The starting design was a 93-residue helical minibinder set against a tetracyclin repressor-like C-terminal domain-containing protein from Actinomycetes. Its third helix lay across a largely hydrophobic surface, with the first and fourth helices on either side. All structures and outcomes described here were computed, and none was checked at the bench.

Target sequence: MDGPSEAVRSAAERLFDTMTDIMSAGVEAGAYDARDVGRLTLALAATVQGISALVASRRITTPQGEALIDDAITLFLARSSTER

Starting design: MKEEKKKRIEELIKELEELSPEEAEIVKELEEEYEGDSEEYIEIIAYSIFQAHLEEAMLKIMKKTGNPEKYEEALKEAIKEANEDKIKFQKLL

Predicted complex (target, then binder):
Amino acid sequence: MDGPSEAVRSAAERLFDTMTDIMSAGVEAGAYDARDVGRLTLALAATVQGISALVASRRITTPQGEALIDDAITLFLARSSTER
Amino acid sequence: MKEEKKKRIEELIKELEELSPEEAEIVKELEEEYEGDSEEYIEIIAYSIFQAHLEEAMLKIMKKTGNPEKYEEALKEAIKEANEDKIKFQKLL
Repeated sequence: MDGPSEAVRSAAERLFDTMTDIMSAGVEAGAYDARDVGRLTLALAATVQGISALVASRRITTPQGEALIDDAITLFLARSSTER
Repeated sequence: MKEEKKKRIEELIKELEELSPEEAEIVKELEEEYEGDSEEYIEIIAYSIFQAHLEEAMLKIMKKTGNPEKYEEALKEAIKEANEDKIKFQKLL
């Protein structure tokens, strides 16, 4: 039997798996298709990274960054059902 | 310039402390491992700030969708490990 290290994925991969599980709630809410969860999880992560960079560079304040994250989440969860 | 990088480091750590005092403490303990390479240290701090914002975003999604809090501890642990793993990976580069 192999050692424990080969079954352990990178922490980043486990984080994305957890995020994907959390994002799956959007499928249940009708916001997007289950086949899109992985791609949308990456899109949200990229969006948060960009907002975080704006906060870190002081182009926006921390509260402004939090508001933008709220807006992004709302938009992701409110995706239209017209294409179902 | 070395003095500008020290000021930037101080500002970034301040932002991280506001977001997650726990992650800020971890990053401060790693400073000695990156002495002499302030750009790599800045990248580590910036990554930790991103991870703190990411955790906040995921918690907000759980709240907005009415999900149970069963992922909260797993999310926090994964973010902590991702930050530590990136630190090790960057050191090899």

In the middle, binder L54, M58 and I61 covered a patch formed by target M19, I22, L44, V48 and I73. Binder L75, A78 and I79 extended this toward target L15 and T18. Around the edge, binder E11, K60 and E81 formed salt bridges with target R58, D70 and R14, respectively. Each candidate was built on the best design so far, the template, and compared with it.

The first candidate combined E15K, H53F, F89K and L92A, and ranked higher. H53 had touched target S52 and I69; the more hydrophobic phenylalanine also reached target V55, G65 and E66. K15 settled against target V55, which the glutamate had only grazed, and binder E18 and L19 picked up target T62 and E66. Positions 89 and 92 made no lasting contact. Better coverage around target V55 is a plausible explanation, though no swap was isolated. This became the template.

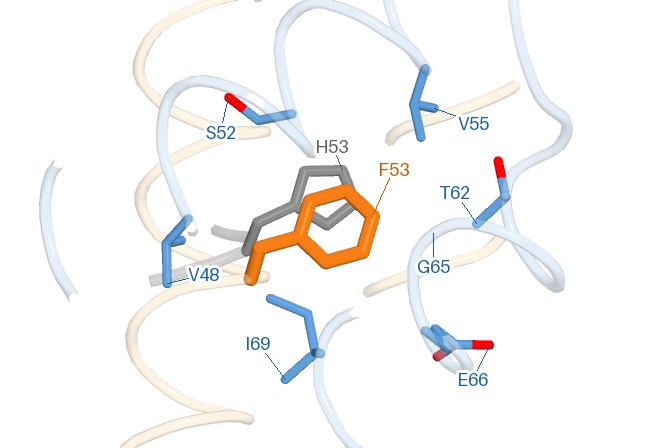
H53F among target S52, V55, G65, E66 and I69, with the old side chain gray, the new one orange and target residues blue. Dashes in these pictures mark polar contacts in a single prediction; only those that persist from model to model count as bonds in the text.

I49D, E56P, K60M and L93Q together ranked far lower, and the complex could not be modelled reliably. Methionine could not keep K60's salt bridge to target D70, proline probably disturbed the third helix, and aspartate put a charge near target S52. Any of these could have contributed.

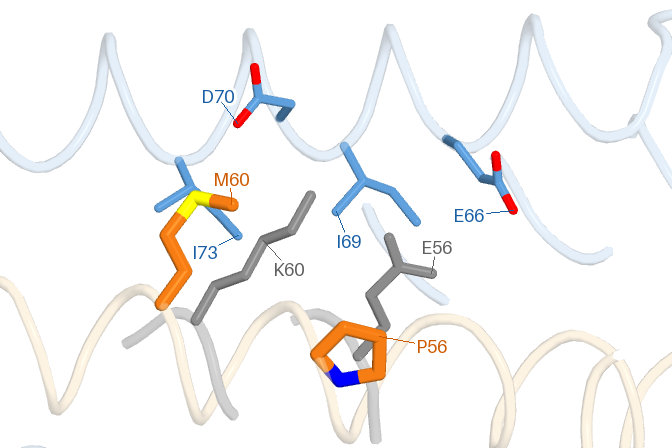
K60M and E56P beside target E66, I69, D70 and I73.

With A74L and E81Q, predicted affinity was essentially unchanged. L74 only brushed target T18, D21 and I22. Q81 exchanged the salt bridge to target R14 for a hydrogen bond, suggesting that the charge was dispensable. The template was kept.

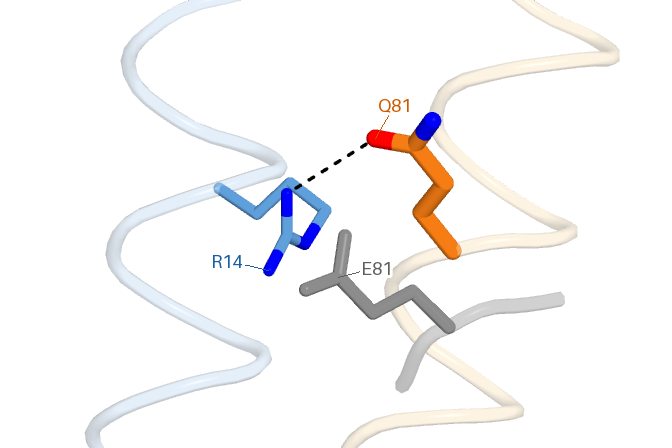
E81Q next to target R14.

The pairing of K15Y and L75H was predicted to bind more weakly. Tyrosine kept the contact with target V55 and added R58. Histidine, however, lost the leucine's hold on target I22 and scarcely reached T18, making lost hydrophobic packing the likelier cause.

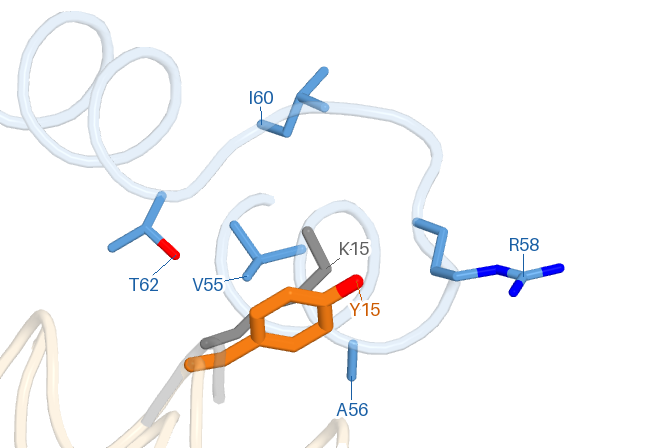
K15Y near target V55, A56, R58, I60 and T62.

F50L, A57Y, E81Q and L93A gave a candidate that ranked far lower, with no dependable binding position. F50 had rested against target V48 and Q49, while A57 sat just short of target V48, I69 and I73, where a tyrosine may not fit. E81Q had been tolerated before and was a less likely culprit.

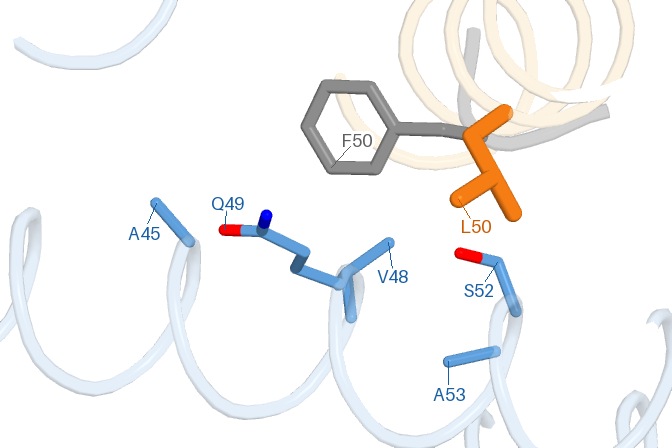
F50L, overlaid on the earlier design's pose, with target V48, Q49 and S52.

Next came E18S with A92I, which ranked about level. The shorter serine gave up the glutamate's hydrogen bond to target T62, and position 92 stayed clear of the target. That peripheral bond apparently mattered little, and neither swap was retained.

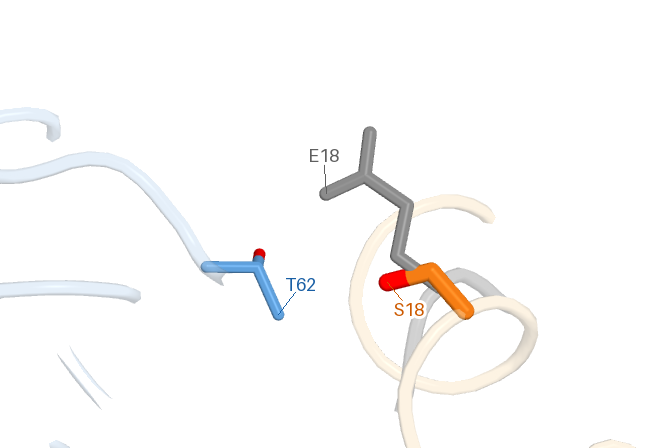
E18S beside target T62.

For F53W, A57W, D85M and A92T, predicted affinity was much lower, and the binder's placement became uncertain. F53 had already been surrounded by target residues, and A57 lay a helical turn away, facing target I69. Two tryptophans probably crowded this stretch, though the methionine replacing D85 near target A7 and A11 could not be cleared of blame.

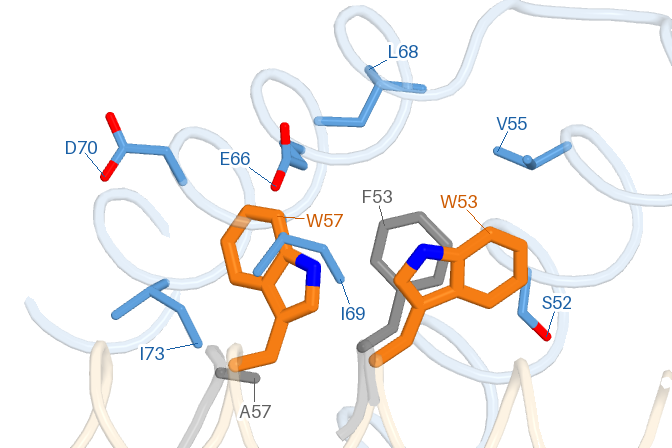
F53W and A57W, overlaid on the earlier design's pose, near target S52, V55, E66, I69 and I73.

A candidate carrying L19I, E56L, K89F and A92L ranked much the same as the template. L56 still touched target E66 but no longer set one negative charge against another. I19 kept target T62 and lost E66, F89 skimmed target V8, and L92 stayed away. Relieving the repulsion brought no net benefit in this combination, so the template stood.

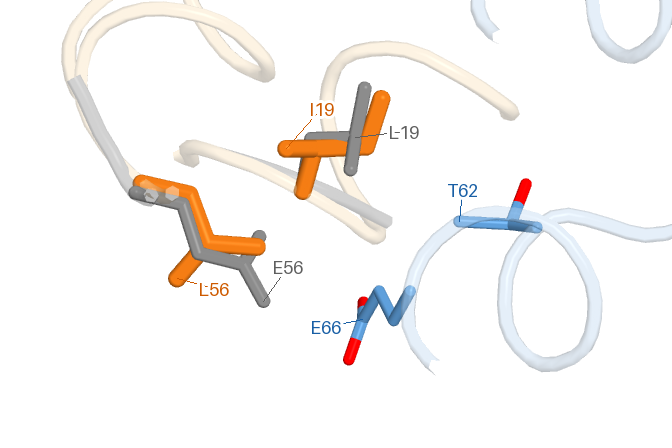
L19I and E56L with target T62 and E66.

L54R, Y71D, L75I and E81Y were predicted to bind far more weakly, leaving no trustworthy model of the complex. L54 had nestled among target L15, M19 and V48, an unfriendly setting for arginine. Y71D put an acid where a ring had covered target D21 and I22. Both looked costly, but their effects could not be separated from the swaps facing target T18 and R14.

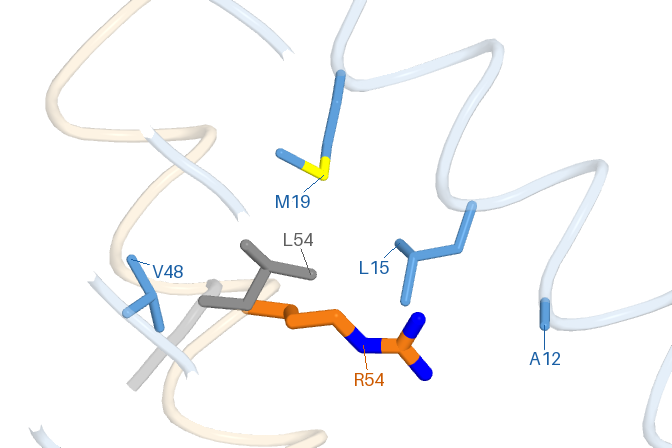
L54R, overlaid on the earlier design's pose, among target A12, L15, M19 and V48.

Combining Y47F with the reversion F53H lowered the ranking. The binder shifted: F47, formerly a tyrosine at the fringe, met target L15, V48, Q49 and S52, while H53 left target S52 and V55 to hydrogen-bond with D70 and the backbone of E66. This fitted a preference for phenylalanine at 53, although Y47F may also have driven the shift.

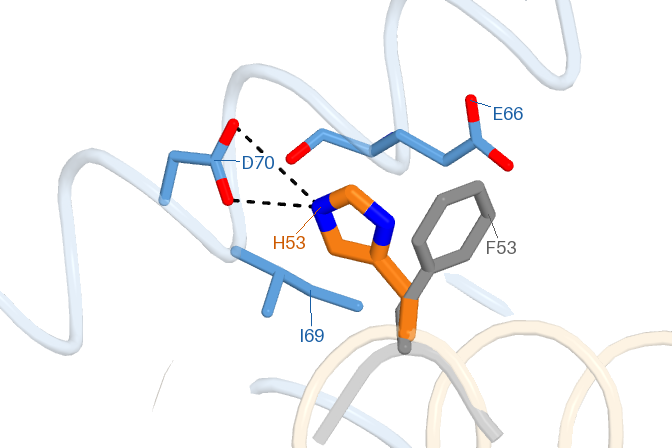
F53H with target E66, I69 and D70, the old binder overlaid on the new pose.

Y47N and A92G left the ranking about where it was. Y47 had only glanced off target A12 and L15, and neither new residue held a contact. Both positions seemed to contribute little, and the swaps were dropped.

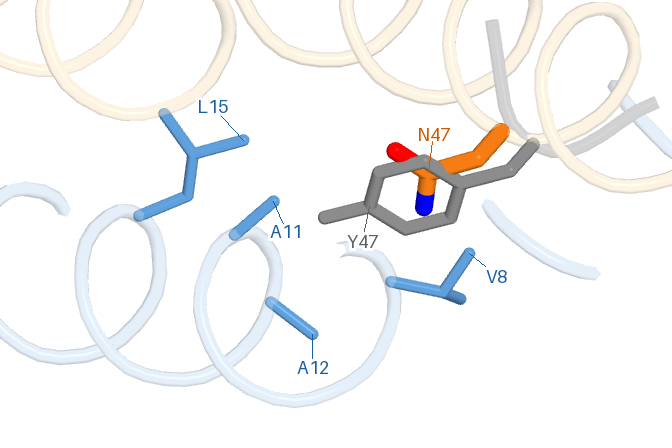
Y47N near target V8, A11, A12 and L15.

Predicted affinity hardly moved with E18Q and A92I. Glutamine preserved the hydrogen bond to target T62, as its similar length and polarity would suggest, and I92 again lay outside the interface. The template remained.

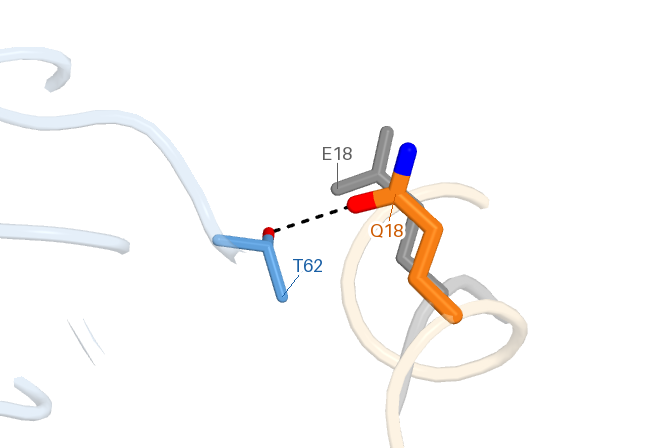
E18Q beside target T62.

The candidate with A74S and L75K ranked lower. A74 had been marginal, but L75 had covered target T18 and I22, and neither replacement engaged the target. Binder I79 also lost target L15. As with histidine, a polar side chain at 75 seemed to loosen the fourth helix's grip.

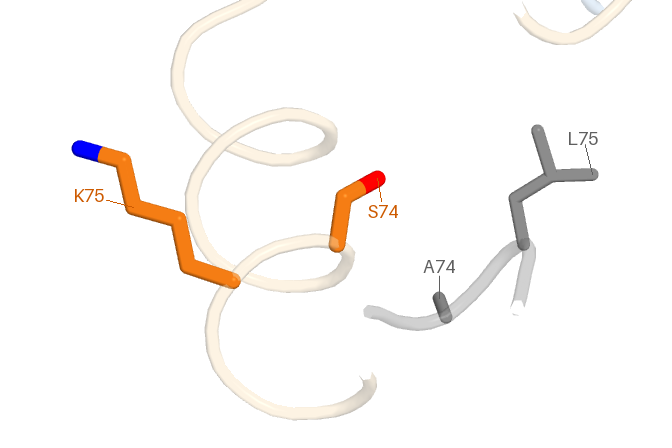
L75K and A74S, the old binder overlaid on the new pose, with no target residue close enough to draw.

F50N with D85A was predicted to bind more tightly. N50 gave up the phenylalanine's contacts with target V48 and Q49 and lay against target S52, with a backbone hydrogen bond. A85 fitted against target A7 and V8, which the aspartate had not properly engaged, and binder K89 now reached target P4 and V8. Removing a charge may have let the fourth helix settle onto this nonpolar patch, but either swap could have supplied the gain. This became the new template.

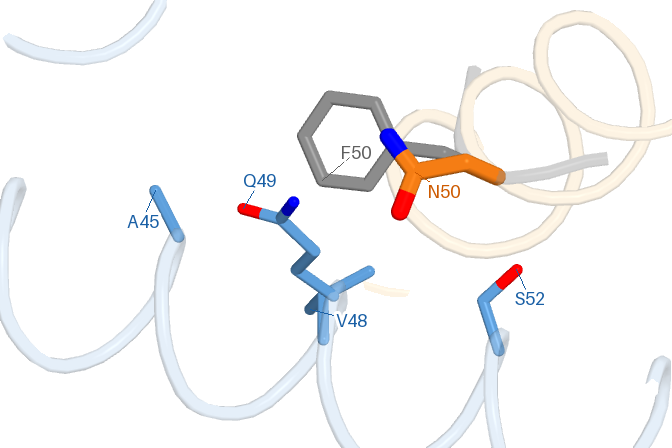
F50N with target A45, V48, Q49 and S52.

K15H, I61K, A85K and K89F ranked far lower. The binder adopted a different pose. I61 had sat among target I22, M23 and I73, whereas K61 turned toward target D70 and T74. K85 left target A7 and V8 to pair with D21, H15 moved from target V55 to T62 and E66, and F89 lacked the lysine's contacts with target P4 and V8. Placing charges on hydrophobic sites probably displaced the binder, and the new salt bridges did not compensate.

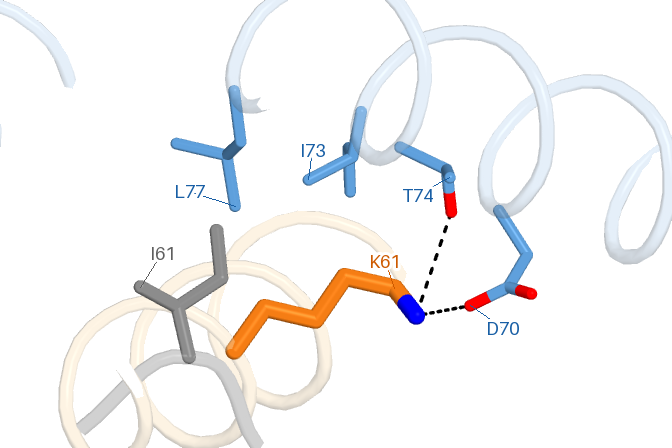
I61K with target D70, I73, T74 and L77, the old binder overlaid on the new pose.

L54I and N67L produced no appreciable change in rank. Isoleucine kept target M19 but lost L15 and V48, while L67, in a loop, reached target I22 and sat more firmly against A25. The loss and gain may have cancelled, and the template was kept.

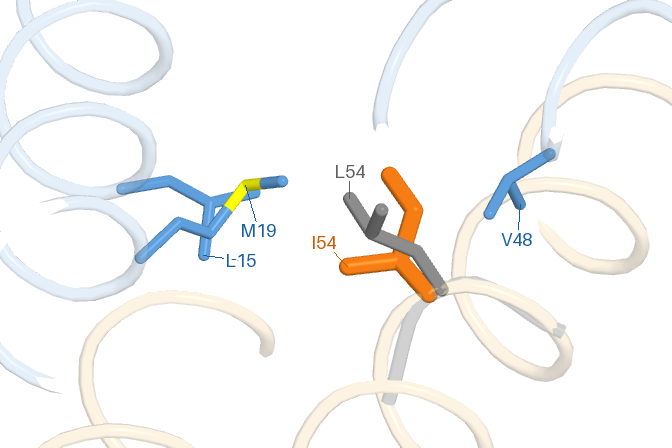
L54I among target L15, M19 and V48.

The best design overall therefore carried E15K, F50N, H53F, D85A, F89K and L92A. It ranked far higher than the start, with a confidently predicted interface.

Final design: MKEEKKKRIEELIKKLEELSPEEAEIVKELEEEYEGDSEEYIEIIAYSINQAFLEEAMLKIMKKTGNPEKYEEALKEAIKEANEAKIKKQKAL

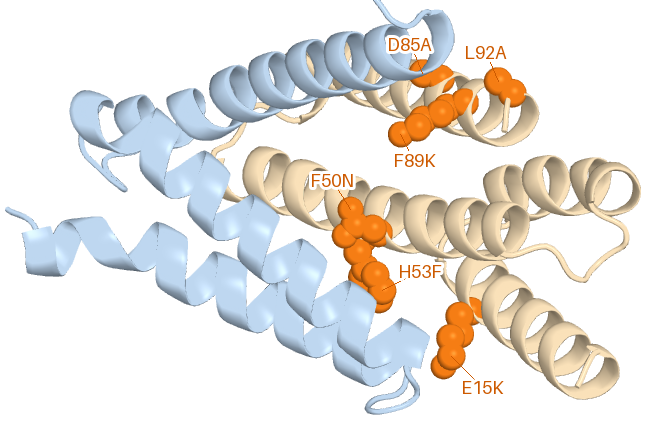
The final complex, with the target pale blue, the binder pale orange and side chains that differ from the start as orange spheres.

For this target, the predictions favored a hydrophobic center, with binder L54, M58 and I61 over target M19, I22, V48 and I73, and L75 against target T18 and I22. They favored phenylalanine at binder 53 between target V55 and I69, and small side chains at 57 and 85, facing target I69 and A7/V8. Binder N50 beside target S52, K15 beside V55 and K60 paired with D70 belonged to the best combination, though their individual value remained unresolved. Binder positions 18 and 92 were permissive, and 81 accepted a neutral hydrogen-bonding residue. The changes to avoid, all inferred from combined swaps, were charges at binder 54, 61, 71 or 85, polar residues at 75, large aromatics at 57, and proline within the third helix.